A phenylalanine on one helix of the target, next to the open edge of a β-strand, lies in the middle of the site we study here. The target is a DUF1508 domain-containing protein from Leptospira, possibly just one domain of it, and the binder is a nanobody. Nothing here is measured: the structures are predicted, and every verdict on binding is inferred from them.

Target sequence: MKQYKSCLGVSELSNWKFFYKETSNGIYHFLGLRNSGNEVSYHGEGYDEVLSKCIEFAKIVEKNIQNI

Starting nanobody: QVQLQESGGGLVAAGGSLRLSCAASGNVSTIVAVGWYRQAPGKERELVASILILGDTYYADSVKGRFTISRDNAKNTVYLAMASLKPEDTAVYYCAAKRIALRVELSPGDTEYDYWGQGTQVTVSS

Computed backbone of the complex, before any changes:
Amino acid sequence: MKQYKSCLGVSELSNWKFFYKETSNGIYHFLGLRNSGNEVSYHGEGYDEVLSKCIEFAKIVEKNIQNI
Amino acid sequence: QVQLQESGGGLVAAGGSLRLSCAASGNVSTIVAVGWYRQAPGKERELVASILILGDTYYADSVKGRFTISRDNAKNTVYLAMASLKPEDTAVYYCAAKRIALRVELSPGDTEYDYWGQGTQVTVSS
Repeated sequence: MKQYKSCLGVSELSNWKFFYKETSNGIYHFLGLRNSGNEVSYHGEGYDEVLSKCIEFAKIVEKNIQNI
Repeated sequence: QVQLQESGGGLVAAGGSLRLSCAASGNVSTIVAVGWYRQAPGKERELVASILILGDTYYADSVKGRFTISRDNAKNTVYLAMASLKPEDTAVYYCAAKRIALRVELSPGDTEYDYWGQGTQVTVSS
């Protein structure tokens, strides 16, 4: 979790917490952690867009948790 | 498990077009990324294009503007539309897929693929 900041105001997916960092070239790296240990990560430009994609990715993982 | 089957390869004249298909079967709901690779004789396999489950795409510089990757979720099929084909596009084209896992990192050009098809030959004559 070094260099990651918590995403505030994310109320979806109560079993998940979301974090982000921004690299020196302006790329946002988002990390979603589930309380069971599952992780998703996504990166790109634009904080709100990448956060939204990371949340949607976490929803896909949540729906398929029995297949992991 | 996931199984991938490529089709649509063949012989085509330079300047022509082909559309490759990658049909997925098995646990297809768990696929989060699909990529197309190619390998010419004596060369390393290279990533040509990829599409992530949320729609982001990647193209190698050598094919940008000529190739288009797309997905039909109803058919569990990913396509590679190839236009303005050149002799240097001659290769075996492979479909690859990334399945959901305990830890999943996605990026358009940097995904590590788990499953591979058998390949389809594309030959571009001059």

Numbering is sequential along each chain, with no antibody scheme, and mutations always refer to the binder. The phenylalanine is the target's F57. At the start, the binder's V32 (CDR1), L54 (CDR2), V104 and L106 (CDR3) surround it, while CDR3 forms backbone hydrogen bonds with the target's strand at E39 and S41. Each candidate is built from, and compared with, the best design so far, which we call the incumbent.

We begin with L52A, I53L and L54G, a candidate predicted to bind more weakly than the incumbent. The original CDR2 residues cover the target's Y42, I60 and the helix face at K53, E56 and F57. The variant has no reliable placement. Lost hydrophobic bulk is a plausible cause, though we cannot apportion blame.

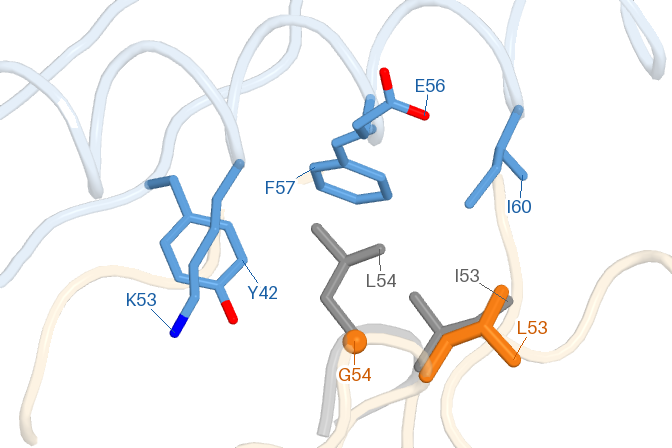
L54G and I53L, laid onto the earlier pose near the target's Y42, F57 and I60, with old side chains gray, new ones orange and target residues blue. Only one of the repeated predictions is pictured each time, with dashes for its possible hydrogen bonds; only those that persist from model to model count as bonds in the text.

S29G, in CDR1, seems not to matter for predicted binding. Serine and glycine both only graze the target's N64, so there is apparently little to lose. The incumbent stays.

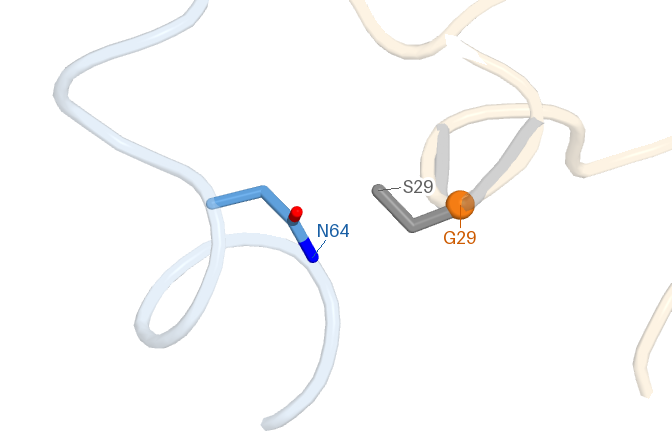
S29G beside the target's N64.

Together, D56G, L102I and L106V reduce predicted binding. In the incumbent, D56 makes a salt bridge to the target's K53 and a hydrogen bond to Y42, while L102 and L106 pair with the target's strand. No dependable pose emerges. Removing the charge or shortening the reach of L106 toward the target's Y42 and F57 could each contribute.

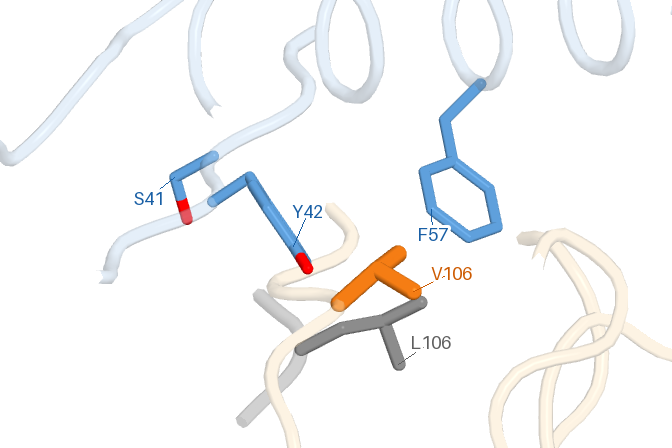
L106V with the target's S41, Y42 and F57.

With L54E, the nanobody is expected to hold the target more loosely. The leucine rests against the target's Y42, K53, E56 and F57, whereas the glutamate variant cannot be placed with confidence. A carboxylate probably fits poorly between aromatic rings and near another acid, even with a lysine close by.

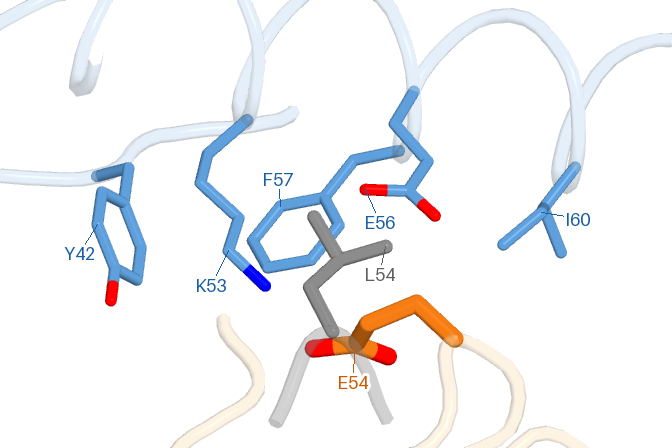
L54E among the target's Y42, K53, E56, F57 and I60.

The candidate carrying R99L and V104A associates less readily in the prediction, and its position is uncertain. R99 hydrogen-bonds to the backbone of the target's N67, which a leucine side chain cannot do. V104 pairs with the strand and touches the target's F57, which alanine may be too short to reach. Either loss could matter.

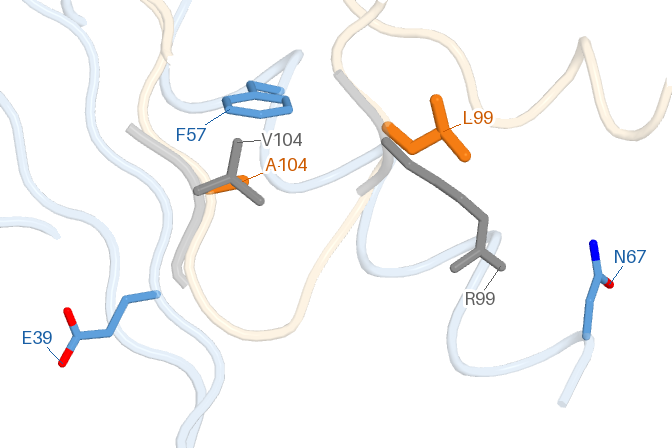
V104A and R99L with the target's E39, F57 and N67.

With L102R, the binder likely ranks above the incumbent. The backbone hydrogen bond to the target's E39 survives, and the side-chain contact shifts from N38 to G37. A long polar residue may suit this polar end of the strand better than leucine does. We carry R102 forward.

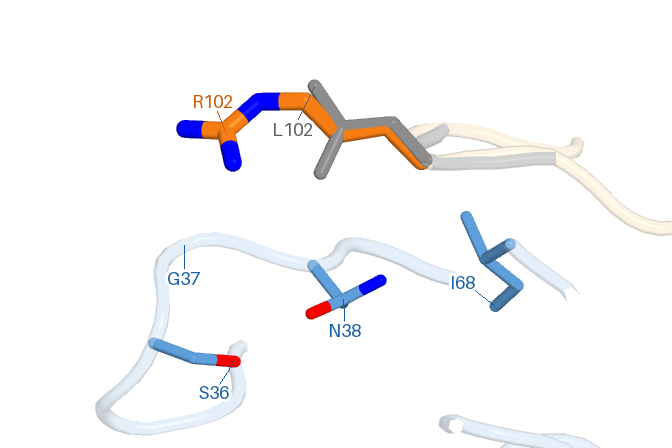
L102R near the target's S36, G37, N38 and I68.

Next come R99N, I100F and L106I, predicted to bind far more weakly. They alter the hydrogen bond to the target's N67, the hydrophobic contact with V61 and I68, and the fit against Y42 and F57. With no trustworthy pose, we can only suspect that lost reach or mismatched shapes are responsible.

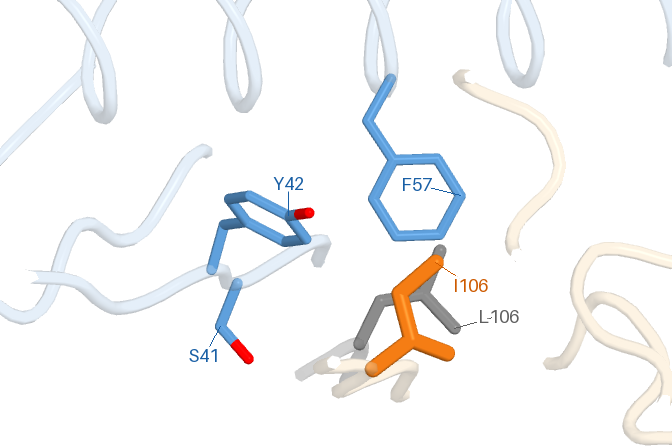
L106I with the target's S41, Y42 and F57.

The combination R103K, V104I and S107M seems to help predicted binding. K103 adds a salt bridge to the target's E39, which arginine only lay against. I104 keeps the strand pairing and the F57 contact, and M107 meets the target's H43 as serine did. Elsewhere, the binder's I100 reaches I60, and its R102 touches N38 and hydrogen-bonds to the S36 backbone. The salt bridge is an appealing explanation, but no mutation is isolated. All three enter the incumbent.

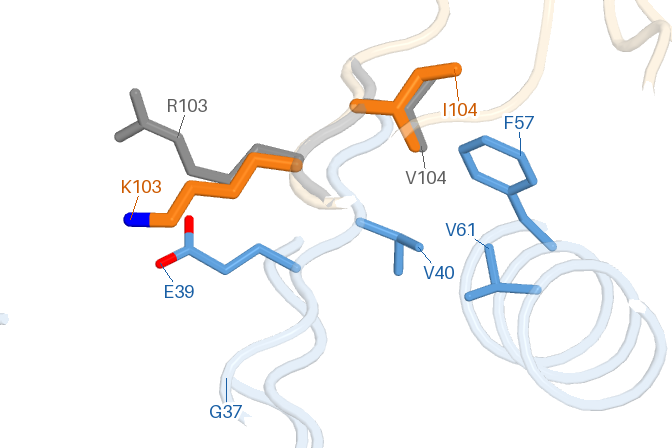
V104I and R103K with the target's G37, E39, V40, F57 and V61.

In this candidate, L54M, D56N and L106D sharply reduce predicted binding, leaving no credible pose. L54 and L106 both lie against the target's Y42 and F57, where an aspartate would probably be costly to bury. D56N also removes the charge that pairs with the target's K53.

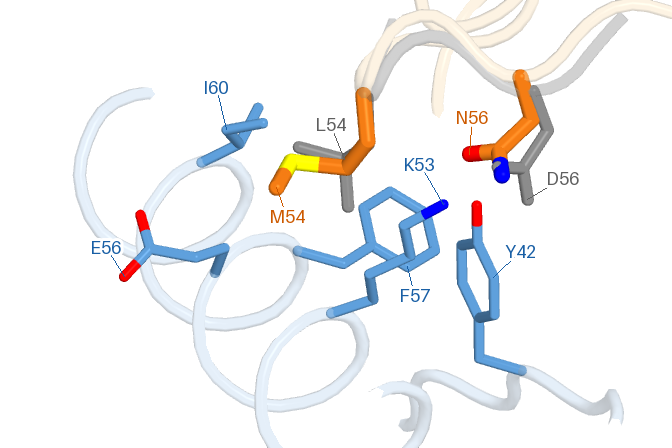
L54M and D56N, laid onto the earlier pose near the target's Y42, K53, E56 and F57.

Once V32Y is introduced, the modelled binder holds the target more loosely. Tyrosine touches the target's F57 as valine did, but its neighbours shift. The binder's I53 trades I60 for F57, its L106 gains V40, and its I100 loses I60 and V61. The larger ring seems to disturb the fit along the helix.

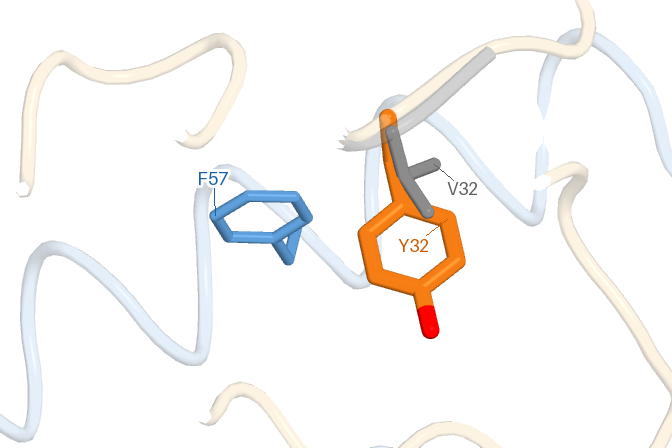
V32Y beside the target's F57.

Pairing V32Y with I100L gives a candidate predicted to associate more readily than the incumbent. Y32 again meets the target's F57. Leucine at 100 keeps the target's N64 and I68 but exchanges I60 and V61 for F57, which the binder's I53 also reaches. The binder's T30 loses N67, and its E105 loses its hold on S41 and H43. Since tyrosine alone hurts, I100L makes the difference in this setting, perhaps by fitting better alongside the ring. We have not seen I100L alone. Both are kept.

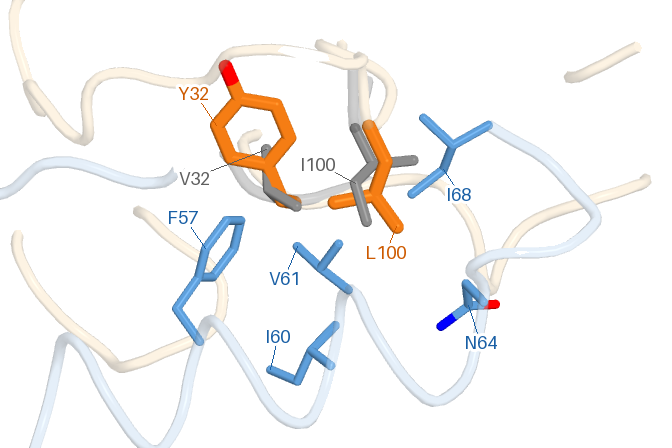
I100L and V32Y with the target's F57, I60, V61, N64 and I68.

With K103G and M107Y, the binder likely ranks far below the incumbent, and its pose is unresolved. Glycine gives up the salt bridge to the target's E39 and may loosen the paired strand. M107 only brushes the target's H43, but a tyrosine there could add trouble of its own.

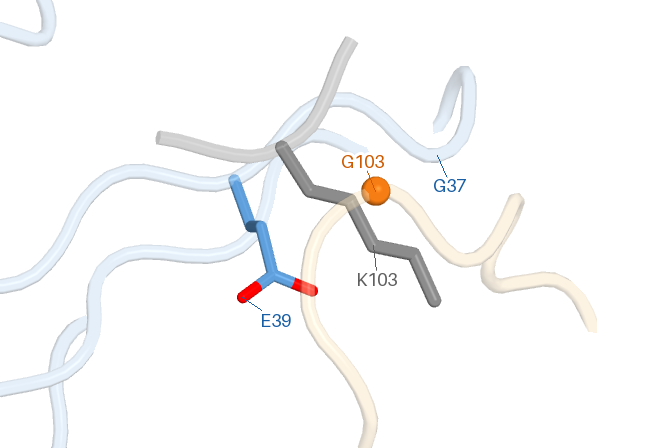
K103G near the target's G37 and E39.

S29Y is predicted to bind far more weakly. In the present incumbent, S29 hydrogen-bonds to the target's N64, and the tyrosine variant finds no convincing placement. Glycine was tolerated here earlier, so bulk is a likelier problem than the missing serine hydroxyl.

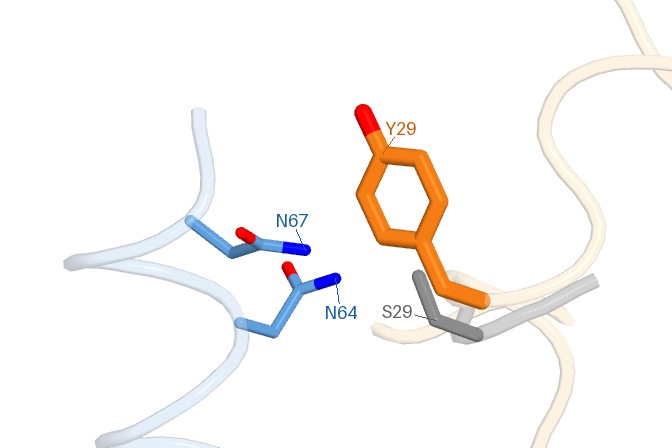
S29Y near the target's N64 and N67.

T30H with R102N seems to hurt predicted binding badly, and again the placement is unreliable. T30 only skims the target's N64 and N67, while R102 lies against G37 and hydrogen-bonds to the S36 backbone. Asparagine may be too short for that role, or histidine may crowd the CDR1 edge.

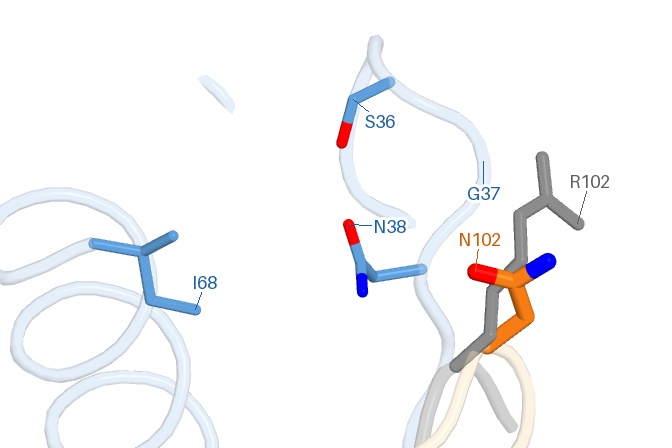
R102N near the target's S36, G37, N38 and I68.

Together, L54A and I104L greatly reduce predicted binding, with no settled pose. Both original residues touch the target's F57. Alanine removes most of the side chain that covers the helix, and leucine lacks the β-branching that generally favors a strand, so either could be at fault.

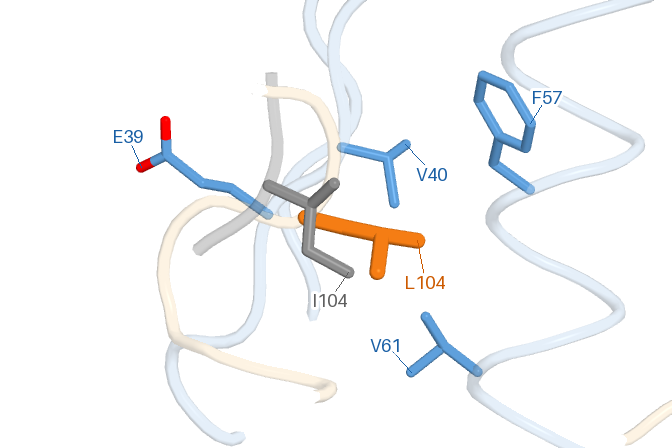
I104L with the target's E39, V40, F57 and V61.

With S29L and D56N, the nanobody is expected to bind much more loosely. Here a pose remains for us to inspect. L29 loses the hydrogen bond to the target's N64. N56 still hydrogen-bonds to the target's Y42 and touches K53, but the salt bridge is gone. This suggests that the charge matters, although extra bulk at 29 is an equally live explanation.

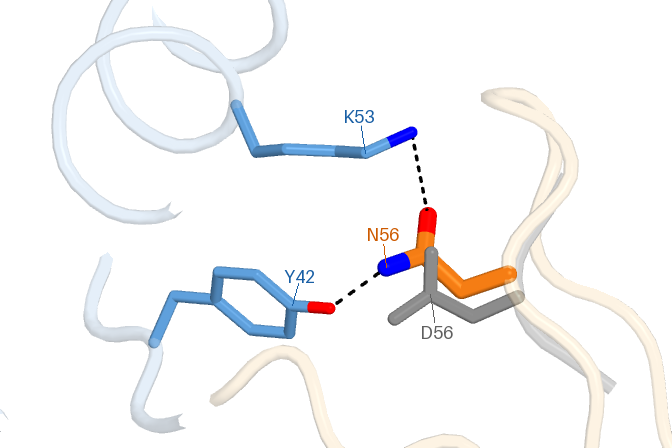
D56N with the target's Y42 and K53.

The candidate with V34T, E105S and G109K associates more readily in the prediction. Positions 34 and 109 make no lasting target contact before or after, and 105 stays at the fringe, near the target's S41. Elsewhere, the binder's L52 gains F57, its L100 gains I60, and its D56 settles against K53 while losing the hydrogen bond to Y42. The binder's S29 loses its bond to N64, and its L54 leaves K53. The mutated residues' own contacts do not explain the gain, which may be indirect. All three are retained.

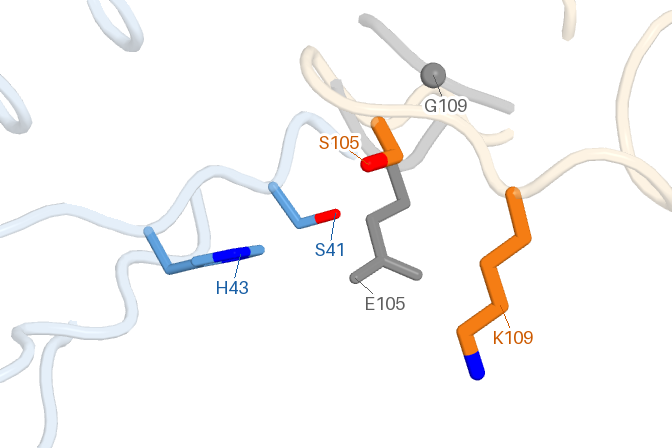
E105S and G109K with the target's S41 and H43.

With A101S, the binder likely ranks above the incumbent. Both alanine and serine sit at the margin of the target's N38 and I68, and the binder's R102 loses its contact with G37. The contacts offer no clear reason for the improvement. We keep S101.

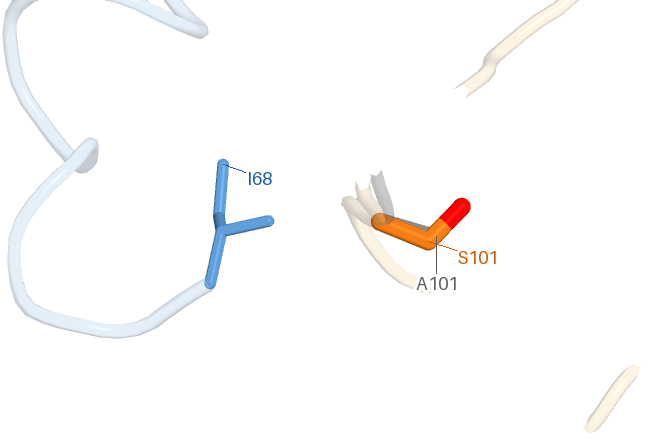
A101S near the target's I68.

This incumbent is the best design overall, predicted to bind far better than the start and with a confidently modelled interface. It carries V32Y, V34T, I100L, A101S, L102R, R103K, V104I, E105S, S107M and G109K.

Final nanobody: QVQLQESGGGLVAAGGSLRLSCAASGNVSTIYATGWYRQAPGKERELVASILILGDTYYADSVKGRFTISRDNAKNTVYLAMASLKPEDTAVYYCAAKRLSRKISLMPKDTEYDYWGQGTQVTVSS

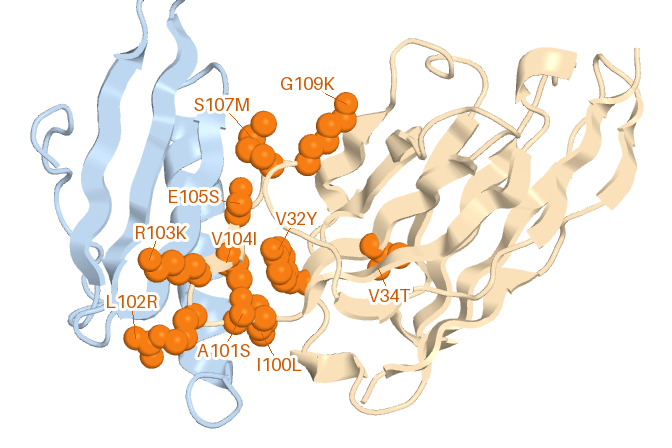
The whole final complex, with the target pale blue, the binder pale orange and side chains that differ from the start as orange spheres.

What does this target want from a binder? The predictions favor hydrophobic cover for its F57 and the surrounding helix, supplied by the binder's L52, I53, L54 and L106, with Y32 favored only in company with L100. They also favor a CDR3 that pairs with the target's strand at E39 and S41 through positions 102, 104 and 106. Along that stretch, the preferred side chains are a long, polar arginine at 102, a β-branched hydrophobe at 104 and leucine at 106, with M107 lying against the target's Y42 and H43. Complementary charges flank this core: the binder's D56 faces K53, and its K103 faces E39.

The clearest things to avoid, by these predictions, are an acid at binder position 54, a bulky ring at 29, and tyrosine at 32 while 100 is still isoleucine. Shrinking the core hydrophobes, replacing L106 or removing either salt bridge also looks unfavorable, though that evidence comes only from combined mutations.